# Reshaping a minibinder against an alphaproteobacterial globin

The binder covered a mostly helical surface of its target, a globin domain-containing protein from Alphaproteobacteria. This surface mixed aromatic rings, methionines and small side chains with polar and acidic groups. Every structure and binding outcome here came from prediction, and none was measured.

Target sequence: MTHLAAFNASLEAVAERCDDVVPPVYAALFQRFPEFEPLFVLDTDLGARGHMLNEALTMAEGLLKDDPVAVSFVSAERMNHEGYGIGDDVFEGFYQVMADVFEILAADAWSPAMSAAWAEVSRAASNAKL

Starting minibinder, 88 residues: SELREKIKEDIEEAFKKLEEEIKDNEELMKLFEELKKKYEEAIKKKFTLEEYKKMEEIIYKMVENVDSEEAKVILLRILNFLFMLLIQ

A model of the two together, with the target as the first chain:
């Protein structure tokens, strides 16, 4: 099973078991990185959070497909983060938080192939540079 | 706020760099002028997710049509700056 196929299977497994992944993902993110929660105080309907999560999932799929737009997207974010003093480990940590939450939500449907696919997403995101 | 003003300055500097990359392409310049118009309208008040998404759509159309990797990265940096402005 390819990383892309296992990644997509992980999303299907989570979707079958959870109607809305935004709250549990961002609760885990803010627990791991509490300094980010104040950045979202005005996002009271969770719309920006939801959009960010959907964009992150789209770029993860793109990285696994070797889509050059996904590489350019991640590279642009890393450049902006450097200009504002945000470390590279925070960006990789976001995908790691998502994988940890999705594993919990998918429960018995989660497989080692899914863990490997999400590890490859984190590796590809960490290495996306121009 | 001071952070919002810095982000606006970074966006506007990126606009200048982008224009230098695409100035000879009439189709891209038309999209760029539309993007700038929407940006200028959006920053007059509280920036909304709907306004962000309209600019995002224009940016991805430009990304699909530029040949330069430098221009693609500039466009995607602008998109990320716009998201930063949205949540501030």

The binder met this surface with helices 1, 3 and 4. In each round, replacements were made in the parent, meaning the best binder up to that point.

## Round 1: Asp10→Glu, Tyr60→Arg, Asn80→Lys, Phe81→Ile

In the starting binder, Asp10 hydrogen-bonded to target Tyr84, Tyr60 to target Glu55, and Asn80 to target Glu77 and Asn80. Binder Phe81 rested against target Asn80 and Tyr84.

Predicted affinity declined steeply from the parent. The variant could not be placed reliably, and no single replacement could be blamed from this round alone.

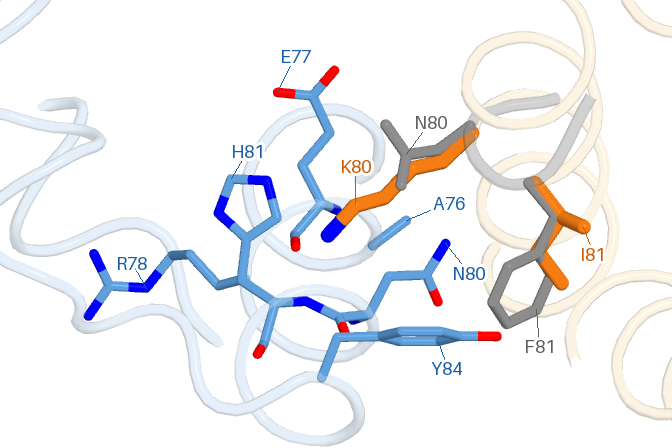
Asn80→Lys and Phe81→Ile are overlaid on the parent's pose near target Glu77, Asn80 and Tyr84, with old side chains gray, new ones orange and target residues blue. Here and below, any dashes link polar atoms that lie close in one sampled model; some don't hold up in repeat predictions, and the text doesn't count them.

## Round 2: Leu49→Asp, Tyr60→Asn, Leu76→Ile, Phe81→Leu

On binder helix 3, Leu49 touched target Gly47 and His51, and Tyr60 bonded to target Glu55. On helix 4, Leu76 met target Ser72 and Phe73, and Phe81 met target Asn80 and Tyr84.

This binder was predicted to underperform the parent badly, and its position was uncertain. Losing nonpolar surface on both helices may have contributed.

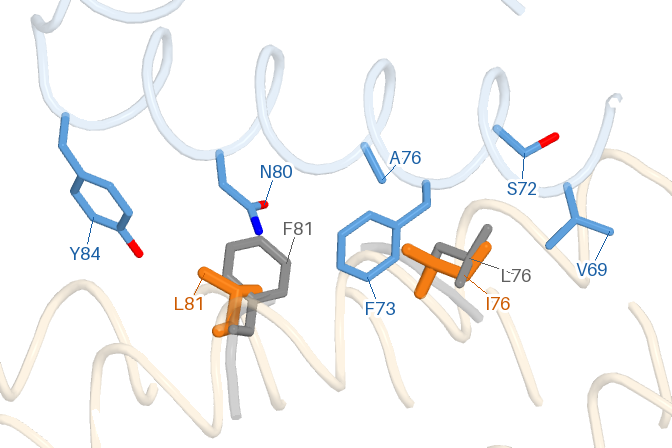
Leu76→Ile and Phe81→Leu are shown with target Ser72, Phe73, Asn80 and Tyr84.

## Round 3: Tyr60→Leu

Binder Tyr60 reached from helix 3 to hydrogen-bond with target Glu55. Given leucine there, the variant was expected to fall short of the parent.

Leu60 made no lasting target contact. Binder Asn80 also lost its bond to target Glu77, although binder Phe83 gained contact with target His51. Leucine probably lacked the reach and polar tip to engage this acidic spot.

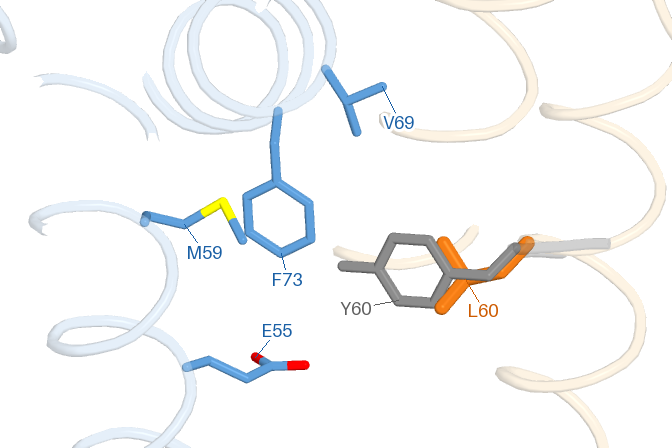
Tyr60→Leu is shown with target Glu55, Met59, Val69 and Phe73.

## Round 4: Asn80→Ser

Binder Asn80, on helix 4, lay against target Glu77 and Asn80 and hydrogen-bonded to both. With serine, computed affinity hardly departed from that of the parent, which was retained.

Ser80 kept the bonds but gave up the close packing. Elsewhere, binder Phe83 reached target Phe40, and binder Ile87 reached target Leu39. The preserved bonds and new contacts may have made up for the smaller side chain.

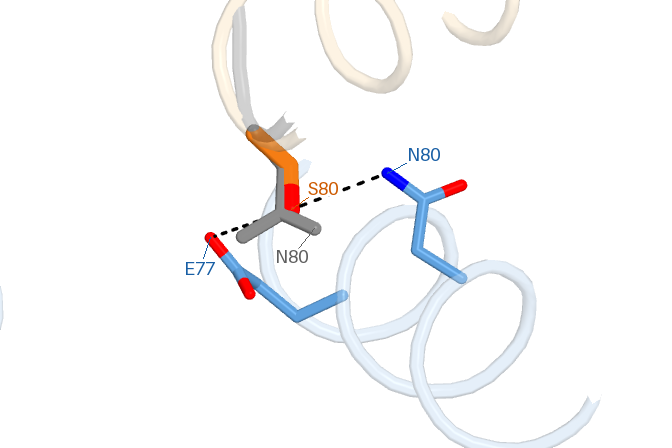
Asn80→Ser is shown with target Glu77 and Asn80.

## Round 5: Lys46→Arg, Arg77→Trp, Phe81→His, Met84→Ala

Lys46, in a binder loop, grazed target Leu42. Binder Arg77 stretched across target Ala76, Met79 and Asn80, hydrogen-bonding to the last. Binder Phe81 and Met84 both touched target Tyr84, with Phe81 also meeting target Asn80.

The modelled binder greatly underperformed the parent and found no dependable placement. Removing arginine's hydrogen-bond donors while thinning the nonpolar cover on target Tyr84 was a plausible combined cause.

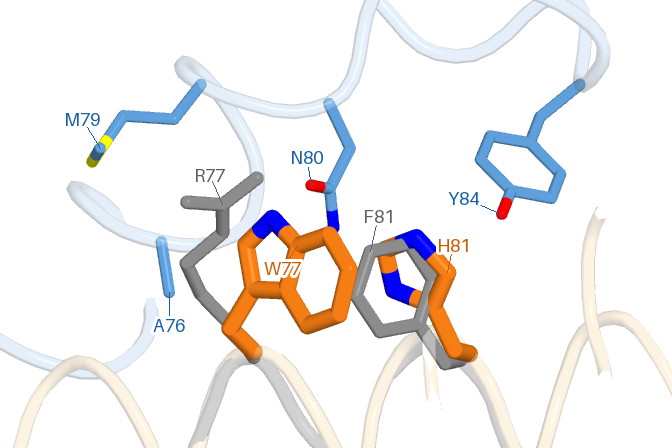
Arg77→Trp and Phe81→His are shown with target Ala76, Met79, Asn80 and Tyr84.

## Round 6: Tyr52→Thr, Glu56→Ser, Asn80→Lys, Phe81→Tyr

Binder Tyr52 leaned on target His51, to which binder Glu56 hydrogen-bonded. Binder Asn80 bonded to target Glu77 and Asn80, while binder Phe81 covered target Asn80 and Tyr84.

The variant was expected to fall far short of the parent, and no trustworthy arrangement emerged. The shorter side chains may have released target His51, or the larger ones crowded helix 4's contact surface.

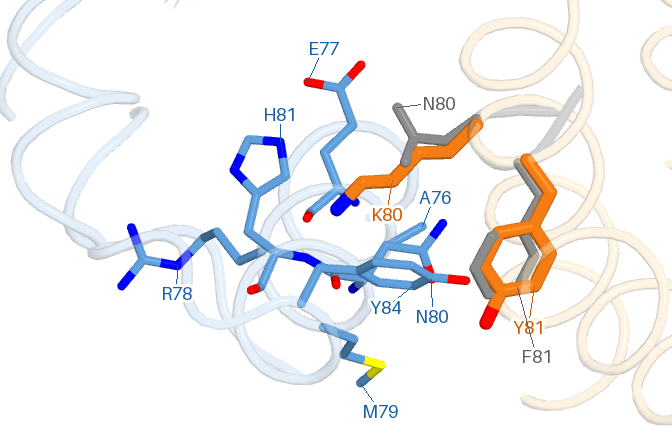
Asn80→Lys and Phe81→Tyr are overlaid on the parent's pose near target Glu77, Asn80 and Tyr84.

## Round 7: Glu56→Leu

Binder Glu56, on helix 3, hydrogen-bonded to target His51 but sat near the like charge of target Glu55. With leucine, predicted affinity dropped far below the parent's.

The complex was too uncertain to reveal new contacts. Leucine removed both the charge repulsion and the hydrogen-bond acceptor, suggesting that the bond was worth more than the repulsion cost.

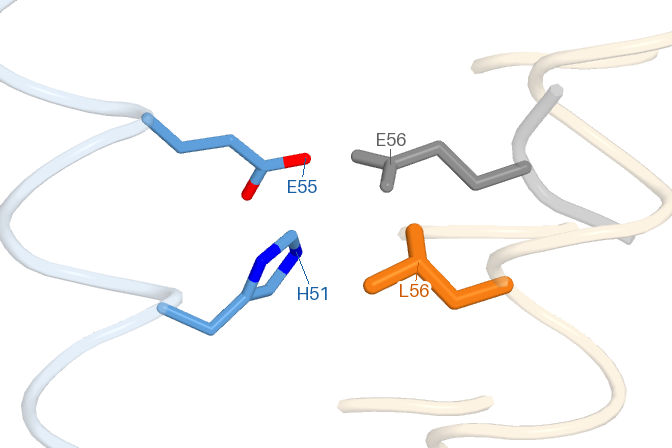
Glu56→Leu is shown with target His51 and Glu55.

## Round 8: Asp10→Glu

Binder Asp10 linked helix 1 to target Tyr84 through a hydrogen bond. The binder with glutamate was predicted to underperform the parent by a wide margin.

It had no well-defined position on the target. Glutamate kept the charge and added only a methylene group, so exact placement of the carboxylate probably mattered. This replacement could have sufficed for the decline in round 1.

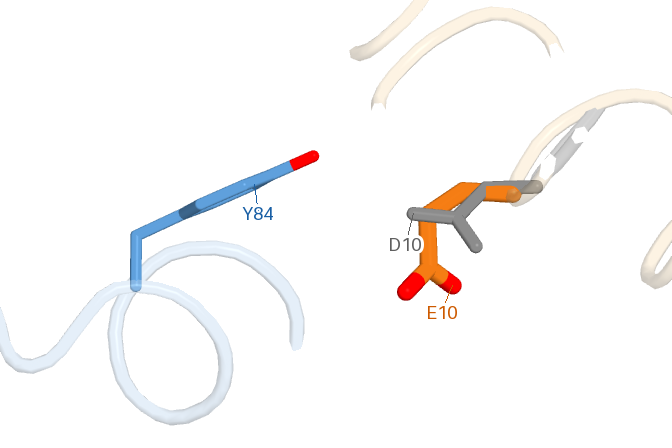
Asp10→Glu is shown with target Tyr84.

## Round 9: Lys6→Arg

Binder Lys6, also on helix 1, lay along target Tyr84. Given arginine, the variant was expected to bind about as well as the parent, and it was not carried forward.

Arg6 kept that contact and hydrogen-bonded to the backbone of target Gly83, while binder Ile7 gained a backbone hydrogen bond with target Tyr84. These bonds may simply have replaced comparable ones to water.

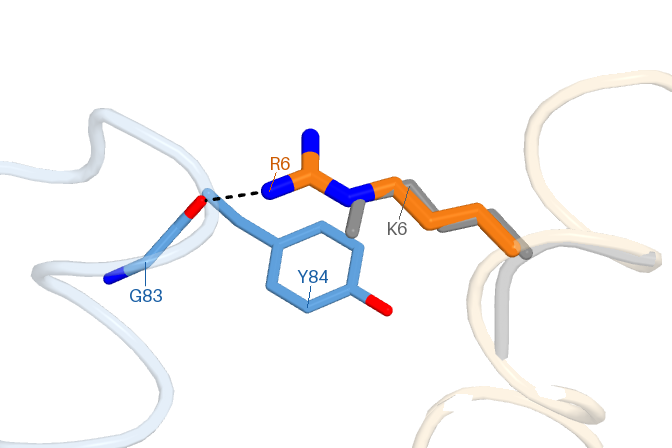
Lys6→Arg is shown with target Gly83 and Tyr84.

## Round 10: Asp10→Glu, Tyr52→Arg, Arg77→Tyr, Ile87→Val

Binder Asp10 bonded to target Tyr84, and binder Tyr52 touched target His51. On helix 4, Arg77 spanned target Ala76, Met79 and Asn80, and Ile87 met target Phe40.

Computed affinity showed a large decline from the parent, with no reliable binding geometry. Asp10→Glu had done similar harm alone, so little could be inferred about its companions.

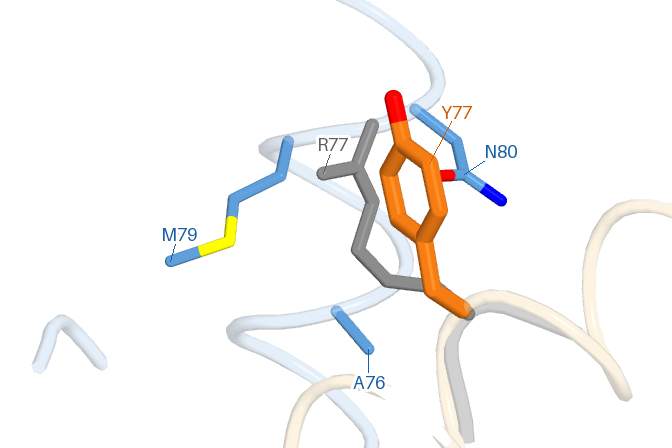
Arg77→Tyr is overlaid on the parent's pose near target Ala76, Met79 and Asn80.

## Round 11: Leu76→Phe

Binder Leu76, on helix 4, sat against target Ser72 and Phe73. The binder with phenylalanine was predicted to outbind the parent and became the new parent.

Phe76 kept those contacts and extended to target Val69. The broader ring probably filled this largely nonpolar patch better, enough to outweigh the accompanying loss of binder Tyr60's bond to target Glu55.

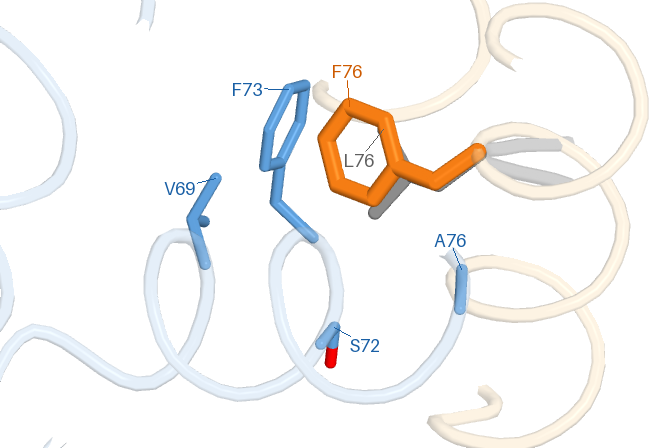
Leu76→Phe is shown with target Val69, Ser72, Phe73 and Ala76.

## Round 12: Tyr52→Asn

Binder Tyr52, on helix 3, rested against target His51. Given asparagine, the variant was expected to bind far more weakly than the parent.

Asn52 only brushed the histidine, and a new contact from binder Phe83 to that residue did not compensate. A short amide was probably a poor substitute for the ring's broad surface.

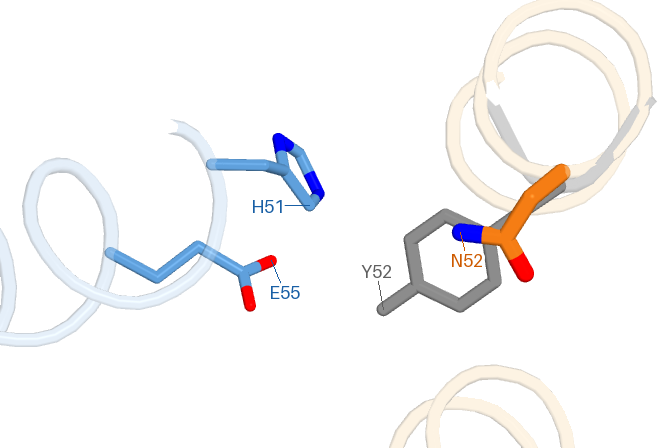
Tyr52→Asn is shown with target His51 and Glu55.

## Round 13: Phe76→Thr

Binder Phe76 covered target Val69, Ser72 and Phe73. With threonine, predicted affinity fell sharply from the parent's, and the binder's placement became unclear.

Small, polar and branched near the backbone, threonine likely left the patch uncovered. The order of phenylalanine, then leucine, then threonine suggested a preference for nonpolar bulk.

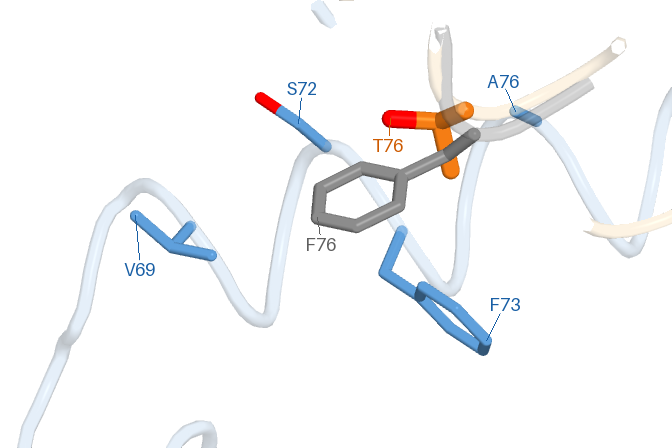
Phe76→Thr is shown with target Val69, Ser72, Phe73 and Ala76.

## Round 14: Glu70→Asp, Val73→Met, Phe76→Ile, Phe81→Ala

Along binder helix 4, Glu70 skimmed target Leu130, and Val73 touched target Ser72, Ala76 and Leu130. Binder Phe76 covered target Val69, Ser72 and Phe73, and binder Phe81 met target Asn80 and Tyr84.

The modelled binder severely underperformed the parent and yielded no credible complex. Losing both rings may have hollowed out the helix's contact face, though the effects were not separated.

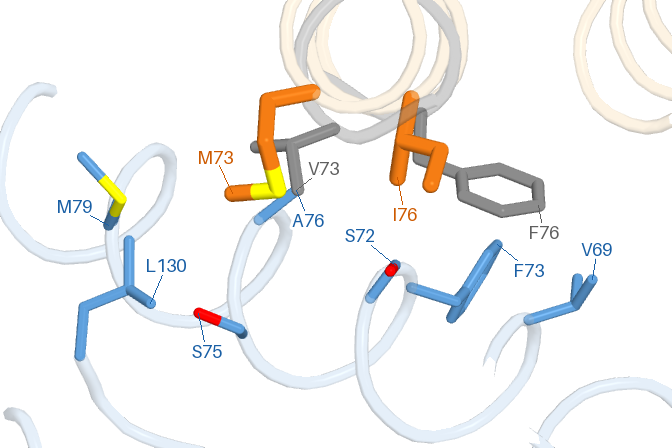
Phe76→Ile and Val73→Met are shown with target Val69, Ser72, Phe73, Ala76 and Leu130.

## Round 15: Leu49→Arg, Lys53→Met, Tyr60→Trp, Lys72→Tyr

Binder Leu49 touched target Gly47, and binder Lys53 touched target His51. Binder Tyr60 now only grazed target Glu55, Met59 and Phe73, as binder Lys72 did target Ser72.

The variant was expected to fall far behind the parent. Arg49 kept its contact and formed a salt bridge with target Asp45, and Tyr72 settled against target Val69 and Ser72. However, Met53 had no stable partner, Trp60 made only glancing contacts, and binder Glu69 lost a hydrogen bond to target Ser72. These mixed changes did not explain so large a decline.

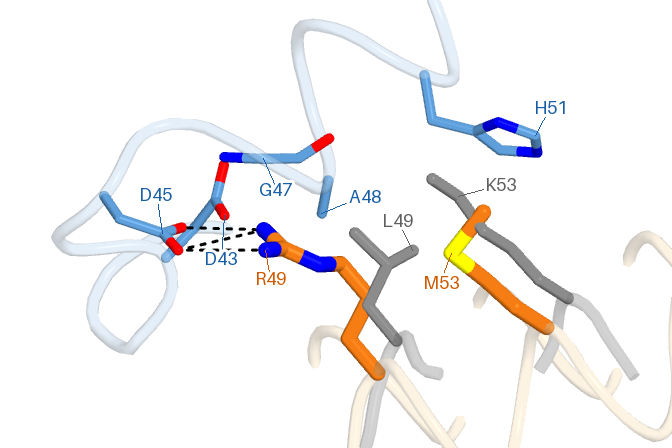
Leu49→Arg and Lys53→Met are shown with target Asp45, Gly47 and His51.

## Round 16: Lys72→Met

Binder Lys72, on helix 4, scarcely reached target Ser72. With methionine, predicted affinity improved over the parent, and the replacement was carried forward alongside Phe76.

Met72 nestled against target Val69 and Ser72, and binder Val73 gained contact with target Met79, although binder Glu69 lost its bond to target Ser72. An uncharged, flexible chain probably extended the nonpolar patch beside binder Phe76.

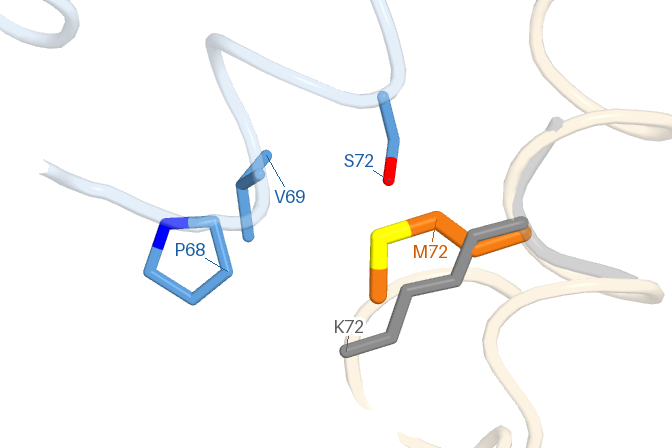
Lys72→Met is shown with target Pro68, Val69 and Ser72.

## Round 17: Ala14→Leu, Leu75→Ile, Asn80→Gln, Met84→Trp

Binder Ala14 and Leu75 had no consistent target contact. Binder Asn80 touched target Glu77 and hydrogen-bonded to target Asn80, while binder Met84 lay against target Tyr84.

This binder was predicted to outbind the parent and took its place. Gln80 hydrogen-bonded to the target backbone at Phe73 and Glu77, and pressed against those residues and Ala76. Trp84 spread over target Asn80, His81, Tyr84 and Ile86, and binder Val63 regained contact with target Val69.

The longer amide and wider ring plausibly improved the fit, but neither was tested alone. Leu14 and Ile75 stayed off the interface, though they might have altered the binder's internal packing.

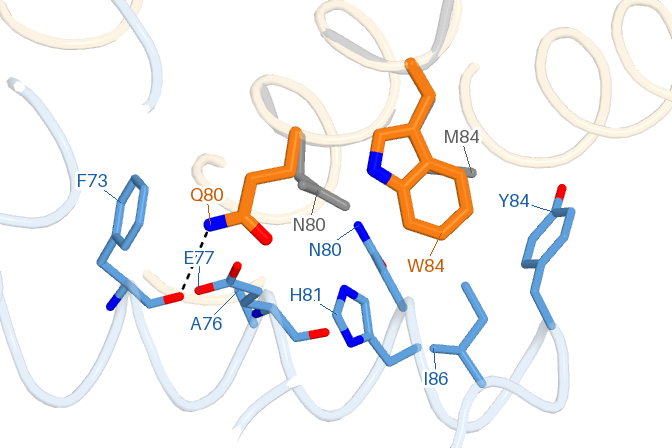
Asn80→Gln and Met84→Trp are shown with target Phe73, Glu77, His81, Tyr84 and Ile86.

## Round 18: Tyr52→Met

In this parent, binder Tyr52 only skimmed target His51 and Glu55. Given methionine, the variant was expected to fall short of the parent.

Met52 held no persistent target contact. Binder Glu56 and Phe83 gained packing against target His51, and binder Tyr60 bonded to target Glu55 again, but Phe83 left target Ala48. Since asparagine had also fared poorly, the tyrosine ring may have helped seat helix 3 in a way its light contacts did not reveal.

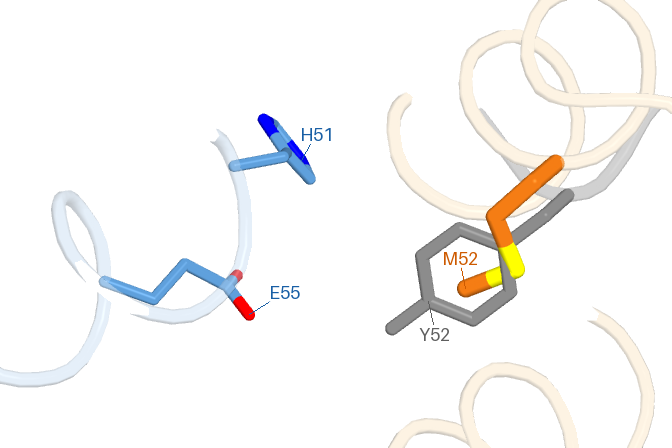
Tyr52→Met is shown with target His51 and Glu55.

## The resulting binder

The best design came from round 17 and was predicted to bind far better than the start. It carried Ala14→Leu, Lys72→Met, Leu75→Ile, Leu76→Phe, Asn80→Gln and Met84→Trp.

Final sequence: SELREKIKEDIEELFKKLEEEIKDNEELMKLFEELKKKYEEAIKKKFTLEEYKKMEEIIYKMVENVDSEEAMVIIFRILQFLFWLLIQ

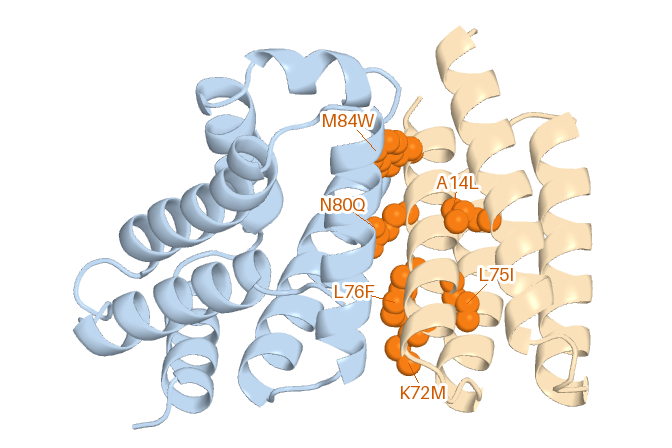
The whole final complex is shown with the target pale blue, the binder pale orange and side chains that differ from the start as orange spheres.

## What the target wanted from a binder

The predictions favored large nonpolar side chains on binder helix 4, most clearly Phe76 and Met72 over the target patch around Val69 and Ser72. They also favored, as part of a group, a neutral hydrogen-bonding Gln80 and a broad aromatic Trp84. Binder Val73, Arg77, Phe81, Phe83 and Ile87 completed this face, although none was tested singly.

On the other binder helices, the predictions favored keeping the short acid Asp10 for target Tyr84, Glu56 for target His51, and tyrosines at 52 and 60. They disfavored lengthening Asp10, putting leucine at 56 or 60, and removing the ring at 52 or 76. An added hydrogen bond or salt bridge did not by itself signal better predicted binding.